Engineer: The target is a PHP domain-containing protein from Mogibacterium.

Target sequence: MKIPESSWSRKFGLSVKKMNSREISERYRLIADYHTHTRYSKGLLVYYHGKGTIEENVAAAAAKGLQEIGITDHGPGHIFYGLNLSLLPDMRRDVAEAARKYPEVKIQLGVEANIIHSGNGLDVAPEDIEKFDFINAGYHHGVPKGDMIRNPICSAGIYPSGSRQQLENRNTEMALRAIYENPIRILTHPGDKGPFNMKEIGRACEARGTRLEINSRHSHLTAEEIRQTMNFDVTYVVSSDAHKPSQVGGVEAALERAEEAGLDFGRIINIKER

Starting binder: GRRRRLRIVIIFPLTDEDGENITVIVITIIDEDDPDDIKILVIFIHEKTGKIFIILFDPDDNVLGVAFL

In silico complex, binder last:
């Protein structure tokens, strides 16, 4: 049985040295990336927010030796980049074709659903959730049914006296509704783009078995947010949030942040010790 | 030269928590020299007062600026 170094050092008064990025990559390998975007994150324009095809993302996962990849384009309520649910049959066809070419990679078709303040708390209704292998969920600014006004203003550094706590309460309530009412596998970049009560989020994720994301593209979870949640019986996922194939499996920033926070890497479900 | 194009993407209504109507106009700003560096300009017009509020976003939903008119 292996005793975590940080737990042992506190018990016996020993200091623990932090690993640098090279040491982390020499000791651990990524086995899965459950947060990637494709050209299906296109939105209302001909501009492609996600740059790769499903096959290109899968090929990148195969090239990096990943065992699994999640295809998780933005939910349909994102007015800038939301996927069109009517294209799900096309996405399933693309997945089947990629699976034939790269049988070594398990491909899971999901969605990064958006947290909203009505219905089941997500921009993907319960009947549509069944159409995916799994769902992730997160807060984004470009979602009118969520919060497209207050959180962006606060992100610009404007916090009227007394309104930050009210906004935090509102954001937390939206997130809690989504967590309790849906089978969310991974809560993406929790704490990003607005104030949230991360202890309440951590408690809800413990209760529901929802995993917390340490995102490489966004700076959330922060080291402090990891510390606020790690006292709950929760697990974590490191993700690339890839928007092009070259970014698939790129989790160095997330792992550095986990190390900064003092997180036991055994609680990160998608890495293994080499 | 640097070239930029503006395109109105959508116009839609919102209701604030007081029940007041807000018209939202979404405009994209595309840099033809770097099309991955798109910016999204969102204009909110409070219909009762005529006050205008503007947010500029980057491709990752980050706020680049806010203005009140």
């Amino acid at each position: 049985m292996k005793i975590p170094e940080s737990s042992w050092s506190r018990k016996f008064g020993l200091s623990v040295k932090k690993m640098n990025s090279r040491e982390i990559s020499e000791r651990y390998r990524l086995i899965a990336d459950y947060h990637t975007h494709t050209r299906y994150s296109k939105g209302l324009l001909v501009y492609y927010h996600g740059k790769g095809t499903i096959e290109e993302n899968v090929a990148a996962a195969a090239a990096k030796g990943l065992q699994e990849i999640g295809i998780t384009d933005h939910g349909p309520g994102h007015i800038f980049y939301g996927l069109n649910l009517s294209l799900l049959p096309d996405m399933r066809r693309d997945v089947a074709e990629a699976a034939r070419k790269y049988p070594e990679v398990k491909i899971q078709l999901g969605v990064e659903a958006n947290i909203i303040h009505s219905g089941n708390g997500l921009d993907v209704a319960p009947e549509d959730i069944e159409k995916f292998d799994f769902i992730n969920a997160g807060y984004h600014h470009g979602v009118p049914k969520g919060d497209m006004i207050r959180n962006p203003i606060c992100s610009a550094g404007i916090y009227p006296s007394g309104s930050r706590q009210q906004l935090e309460n509102r954001n937390t309530e939206m997130a809690l509704r989504a967590i309790y009412e849906n089978p969310i596998r991974i809560l993406t970049h929790p704490g990003d783009k607005g104030p949230f009560n991360m202890k309440e989020i951590g408690r809800a994720c413990e209760a529901r078995g929802t995993r917390l994301e340490i995102n490489s593209r966004h700076s959330h979870l922060t080291a402090e947010e990891i510390r606020q949640t790690m006292n709950f019986d929760v697990t974590y996922v490191v993700s690339s949030d890839a928007h092009k194939p070259s970014q698939v499996g790129g989790v160095e920033a997330a792992l550095e942040r986990a190390e900064e926070a003092g997180l036991d890497f055994g609680r990160i479900i998608n890495i293994k010790e080499r | 030269g640097r070239r930029r194009r503006l395109r109105i993407v959508i116009i839609f209504p919102l209701t604030d928590e007081d029940g007041e109507n807000i018209t939202v106009i979404v405009i994209t700003i595309i840099d033809e020299d770097d099309p991955d560096d798109i910016k999204i300009l969102v204009i909110f017009i409070h219909e009762k007062t005529g006050k205008i509020f503007i947010i500029l976003f980057d491709p990752d939903d980050n706020v680049l600026g806010v203005a009140f008119l």

Analyst: All structures and effects discussed here are predictions from a model, and none has been tested in an experiment.

Engineer: The first mutant changes binder valine 9 to isoleucine and valine 42 to isoleucine. What happens?

Analyst: Val9 rests against target Leu44 and Leu45, and Val42 against target Phe80 and Met148. Computed binding goes down, so the starting design remains our reference. Ile9 keeps its partners, but Ile42 loses Met148, and binder Phe57 loses Phe80. The added bulk may disturb the fit of these strands, though neither substitution can be blamed individually.

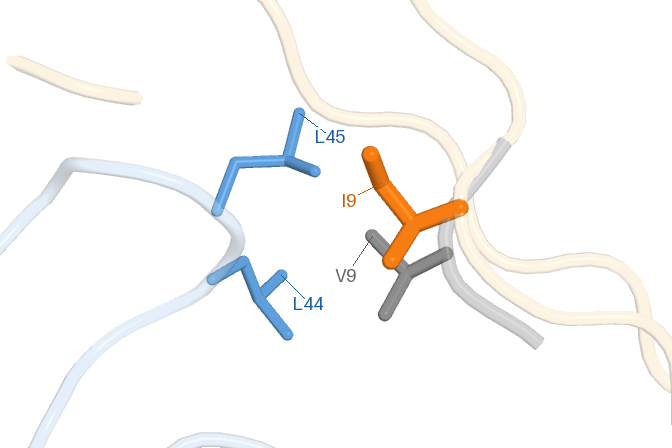
Valine 9 to isoleucine beside target Leu44 and Leu45, with the old side chain gray, the new one orange and target residues blue. The close-ups each come from a single predicted structure, whose polar contacts are dashed; only those that persist from model to model count as bonds in the text.

Engineer: What about aspartate 61 to glutamate, in a binder loop?

Analyst: Asp61 hydrogen-bonds to target His78 and the backbone of His141 and Gly142, and lies against His141 and Lys193. Computed binding goes up sharply, and this mutant becomes the reference. Glu61 keeps those interactions and also reaches target His140. Its extra methylene probably lets the same charge settle more comfortably among the histidines. Elsewhere, binder Phe68 gains target Ile158.

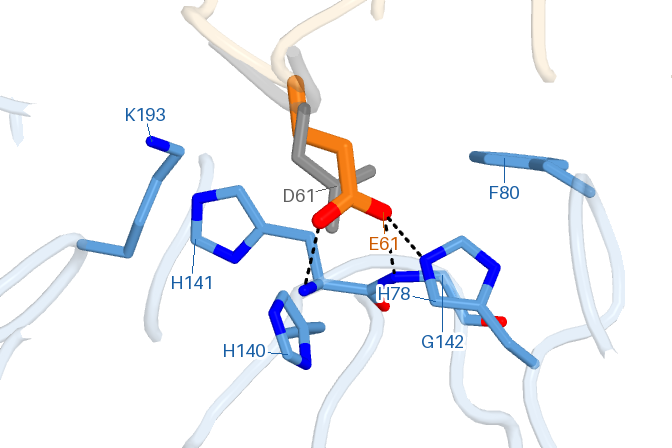
Aspartate 61 to glutamate, with target His78, His140, His141, Gly142 and Lys193.

Engineer: And threonine 28 to glutamate, on the binder's second strand?

Analyst: Thr28 only grazes target Leu44. The substitution is expected to enhance affinity and is carried forward. Glu28 lies against target Leu45 and Val46 and hydrogen-bonds to the backbone of Val46 and Tyr47. A carboxylate can accept hydrogen bonds from backbone amides, so the longer side chain plausibly anchors a loop that threonine hardly reaches.

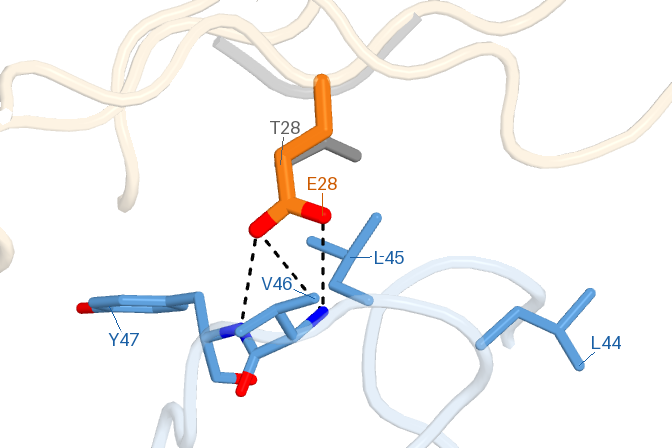
Threonine 28 to glutamate, with target Leu44, Leu45, Val46 and Tyr47.

Engineer: How does phenylalanine 53 to isoleucine fare, on the fourth strand?

Analyst: Binder Phe53 touches target Ile149 and Ile153. The predicted effect is neutral, and the reference stays. Ile53 retains only Ile153, suggesting that a smaller hydrophobic group is enough beside this helix.

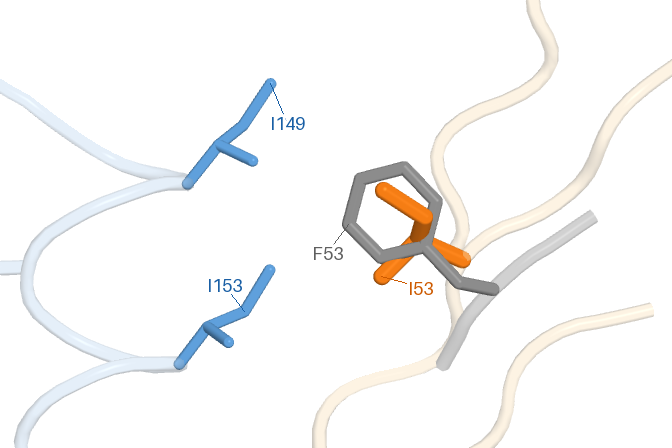
Phenylalanine 53 to isoleucine, with target Ile149 and Ile153.

Engineer: What does isoleucine 10 to lysine do, on the first strand?

Analyst: Binder Ile10 sits against target Leu44. Computed binding is about the same, so the reference keeps isoleucine. Lys10 still meets Leu44, probably through the hydrocarbon part of its side chain.

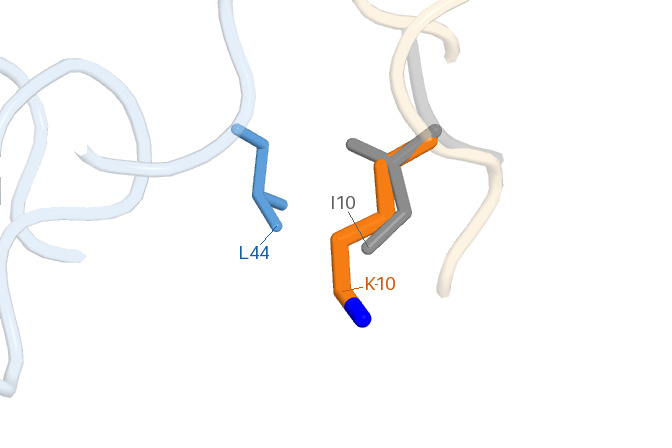
Isoleucine 10 to lysine, with target Leu44.

Engineer: Suppose we combine isoleucine 10 to glutamate with valine 63 to glycine?

Analyst: Binder Ile10 contacts target Leu44, while Val63, in a loop, leans on Pro152 and Ser155 of a target helix. The predicted effect is strongly negative, and neither is kept. Glu10 only brushes target Leu44 and Ile79, Gly63 has no stable contact, and binder Glu61 loses its bond to target Gly142. Glycine may remove packing and loosen that loop, while glutamate may suit its nonpolar neighbours poorly. This mutant cannot separate the two.

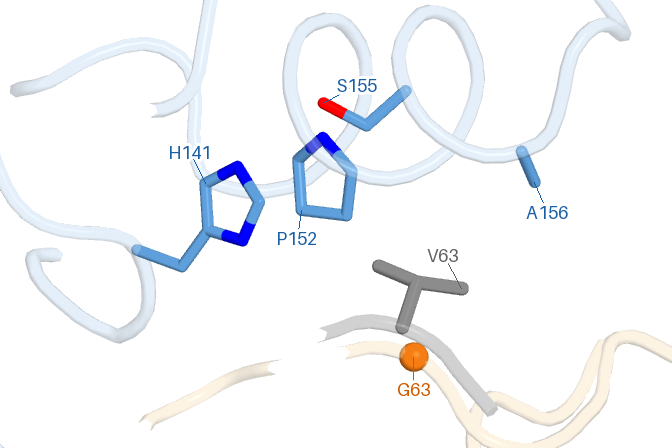
Valine 63 to glycine, with target His141, Pro152, Ser155 and Ala156.

Engineer: What about phenylalanine 57 to tyrosine, on the fourth strand?

Analyst: Binder Phe57 nestles among target Phe80, His141 and Pro152. Affinity is expected to stay level, and the reference is unchanged. Tyr57 keeps these contacts and adds a hydrogen bond to His141. That bond may only repay the cost of taking the hydroxyl out of water.

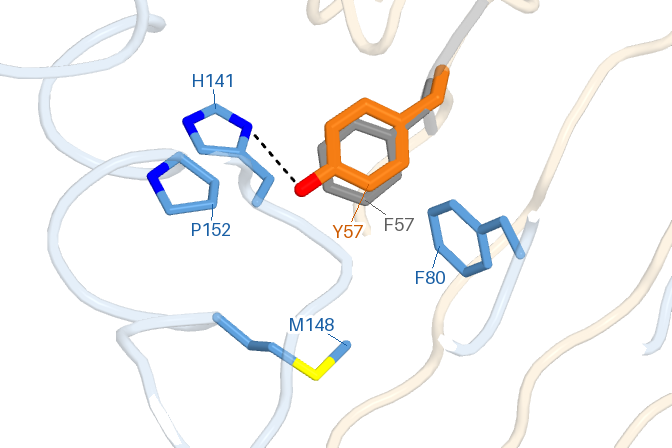
Phenylalanine 57 to tyrosine, with target Phe80, His141, Met148 and Pro152.

Engineer: And proline 35 to tryptophan, in a binder loop?

Analyst: Pro35 makes only glancing contact with target Tyr47. Computed binding goes down steeply, so proline stays. Trp35 lies against target Val46 and Tyr47, but binder Arg7 loses its hold on Val46 and the backbone of target Leu44, and binder Val9 also loses Leu44. The large ring may displace these neighbours, or the loop may need proline's rigidity.

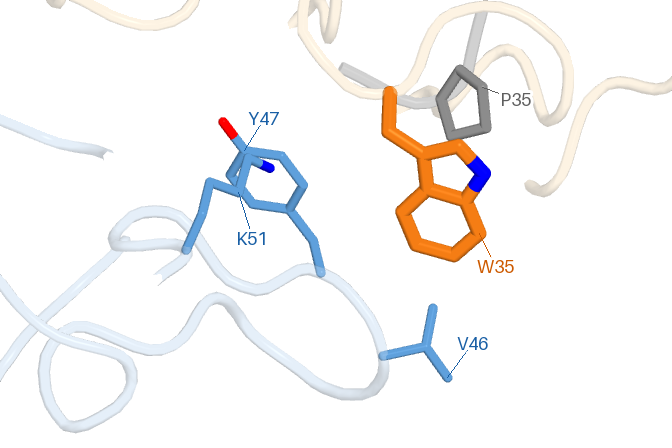
Proline 35 to tryptophan, with target Val46, Tyr47 and Lys51.

Engineer: What if isoleucine 22 to tyrosine accompanies phenylalanine 53 to isoleucine?

Analyst: Binder Ile22, on the second strand, scarcely reaches target Ile149, while Phe53 touches both Ile149 and Ile153. The predicted effect is positive, and both substitutions enter the reference. Tyr22 now covers Ile149, and Ile53 holds Ile153. Since Ile53 alone is neutral, the gain probably comes from Tyr22 or from the pairing, with the ring supplying a broader surface against the helix.

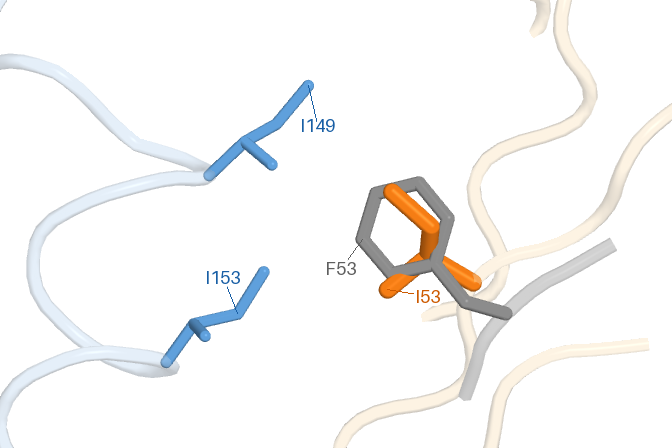
Phenylalanine 53 to isoleucine in the double mutant, with target Ile149 and Ile153.

Engineer: How about asparagine 62 to methionine?

Analyst: This binder loop residue just skims target Lys193. Computed binding holds steady, and Asn62 stays. Met62 is similarly peripheral, which may be why trading a polar side chain for a nonpolar one matters little.

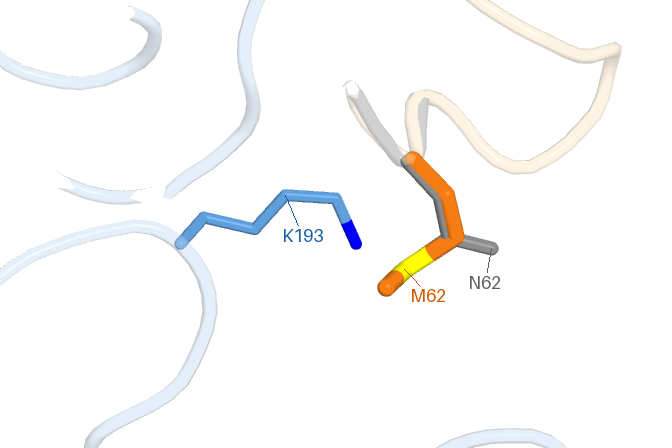
Asparagine 62 to methionine, with target Lys193.

Engineer: What follows from valine 26 to arginine, on the second strand?

Analyst: Binder Val26 rests on target Phe80. The substitution is expected to reduce affinity greatly and is set aside. Arg26 still meets Phe80 and hydrogen-bonds to target Tyr81, but binder Arg7 loses target Leu44 and Val46, and binder Phe12 loses target Pro144. Fitting a long, charged group into this hydrophobic patch probably costs more than the new bond returns.

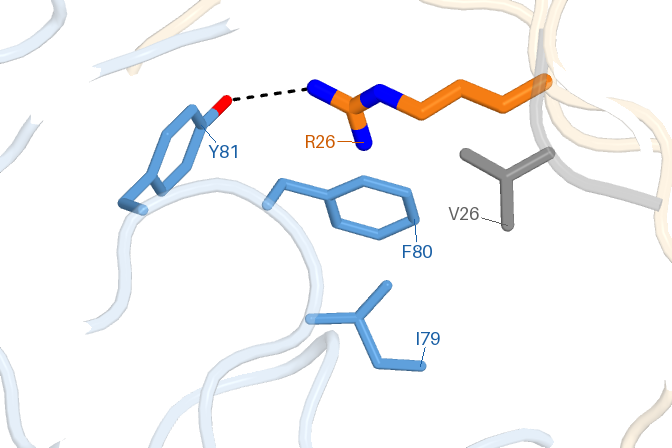
Valine 26 to arginine, with target Ile79, Phe80 and Tyr81.

Engineer: And isoleucine 38 to phenylalanine, in a binder loop?

Analyst: Ile38 contacts target Tyr47. The predicted effect is negligible, leaving the reference as it is. Phe38 spreads across target Leu45, Tyr47 and Tyr81, while binder Pro59 loses Tyr47. The contacts do not explain why the wider coverage brings no gain.

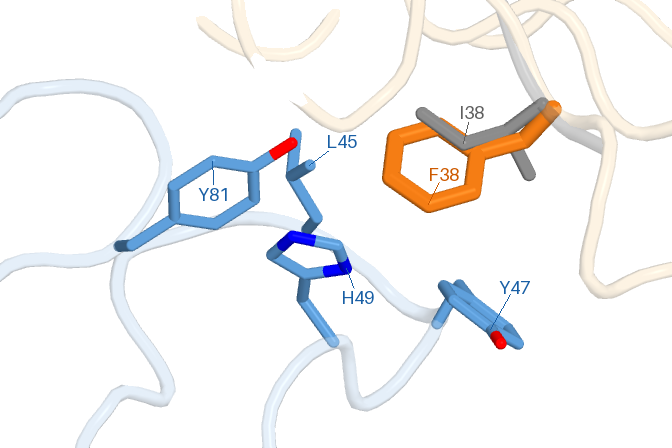
Isoleucine 38 to phenylalanine, with target Leu45, Tyr47, His49 and Tyr81.

Engineer: How do isoleucine 10 to arginine and tyrosine 22 to tryptophan do together?

Analyst: Binder Ile10 meets target Leu44, and binder Tyr22 meets target Ile149. Computed binding hardly moves, and neither is adopted. Each new residue keeps the same partner. Arginine's hydrocarbon stem may serve as lysine's does, and one aromatic ring may replace another, although opposing effects could also cancel.

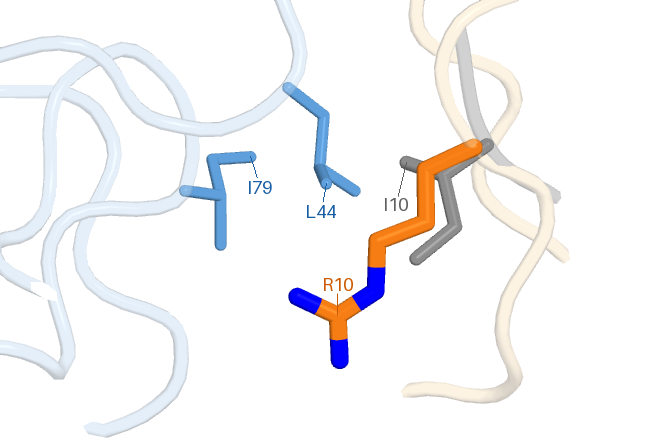
Isoleucine 10 to arginine, with target Leu44 and Ile79.

Engineer: What about valine 42 to phenylalanine, on the third strand?

Analyst: In this reference, binder Val42 touches target Phe80. No real change in affinity is expected, so valine stays. Phe42 adds target Gly142 and Met148, but binder Val26 loses Phe80 and binder Ile53 loses target Ile153. The ring seems to redistribute packing without improving it.

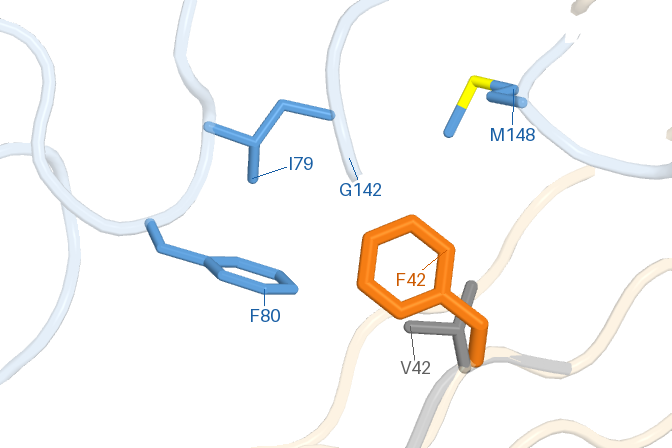
Valine 42 to phenylalanine, with target Ile79, Phe80, Gly142 and Met148.

Engineer: And isoleucine 38 to proline with phenylalanine 57 to tyrosine?

Analyst: Binder Ile38 lies on target Tyr47, and binder Phe57 on target Phe80, His141 and Pro152. The predicted effect is neutral, and the reference stands. Both replacements preserve those contacts, which probably accounts for the tolerance. Here Tyr57 lacks the hydrogen bond to His141, suggesting that bond is marginal.

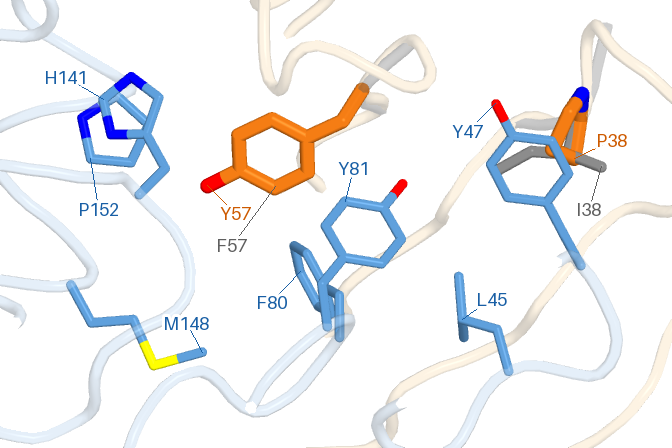
Phenylalanine 57 to tyrosine and isoleucine 38 to proline, with target Tyr47, Phe80, His141 and Pro152.

Engineer: What happens with isoleucine 53 to tyrosine and phenylalanine 68 to isoleucine?

Analyst: Binder Ile53 touches target Ile153, and Phe68, on the fifth strand, touches target Ile153 and Ile158. Computed binding is essentially unchanged, so neither is carried forward. Tyr53 switches to target Ile149, and Ile68 keeps only Ile158. This nonpolar surface appears to accept several arrangements of hydrophobic side chains.

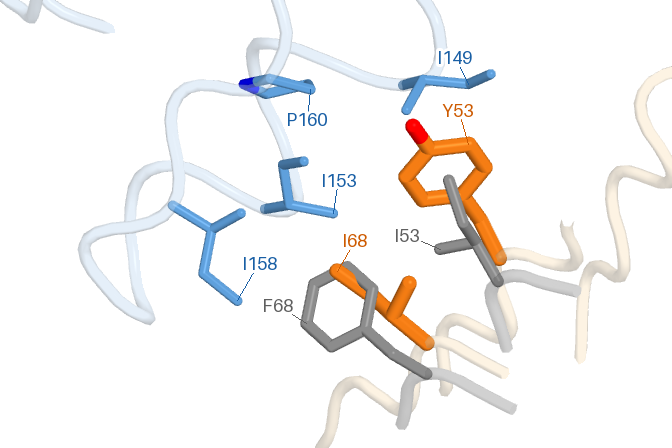
Isoleucine 53 to tyrosine and phenylalanine 68 to isoleucine, with target Ile149, Ile153, Ile158 and Pro160.

Engineer: How does leucine 14 to proline fare, on the first strand?

Analyst: Binder Leu14 bridges target Pro144 and Ile149. The predicted effect is large and negative, and leucine stays. Pro14 hardly reaches Pro144, and binder Phe12 loses target Pro144 and Met148. Proline has less reach and no backbone amide hydrogen, so it probably both removes packing and distorts the strand.

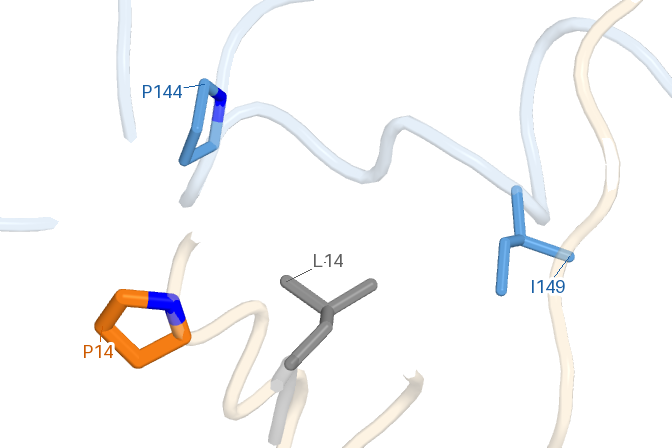
Leucine 14 to proline, with target Pro144 and Ile149.

Engineer: Which design ranks highest overall?

Analyst: The one combining isoleucine 22 to tyrosine, threonine 28 to glutamate, phenylalanine 53 to isoleucine and aspartate 61 to glutamate. Its computed binding is far above that of the start, and its interface is predicted with confidence.

Final binder: GRRRRLRIVIIFPLTDEDGENYTVIVIEIIDEDDPDDIKILVIFIHEKTGKIIIILFDPDENVLGVAFL

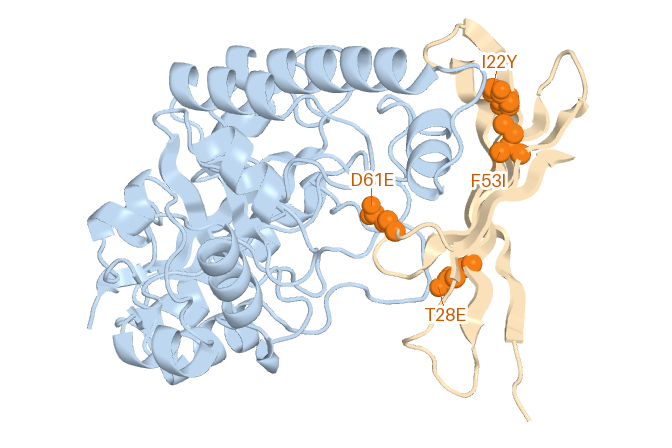
The whole final complex, with the target pale blue, the binder pale orange and side chains that differ from the start as orange spheres.

Engineer: So what does this target want from a binder?

Analyst: The predictions favor acidic side chains long enough to hydrogen-bond with the target's loops: binder Glu61 at target His78 and His141, and binder Glu28 at the backbone of target Val46 and Tyr47.

They also favor a hydrophobic sheet face. Binder Val26, Val42 and Phe57 gather around target Phe80, binder Phe12 and Leu14 cover target Pro144, and an aromatic residue at binder position 22 meets target Ile149. Binder positions 38 and 53 tolerate several hydrophobic shapes, while position 10 accepts isoleucine or a long basic side chain.

The predictions disfavor arginine at binder position 26, proline at 14 and tryptophan at 35, as well as Glu10 paired with Gly63 and Ile9 paired with Ile42. An added contact is not enough to raise computed binding, so each substitution is best judged together with the contacts its neighbours keep or lose.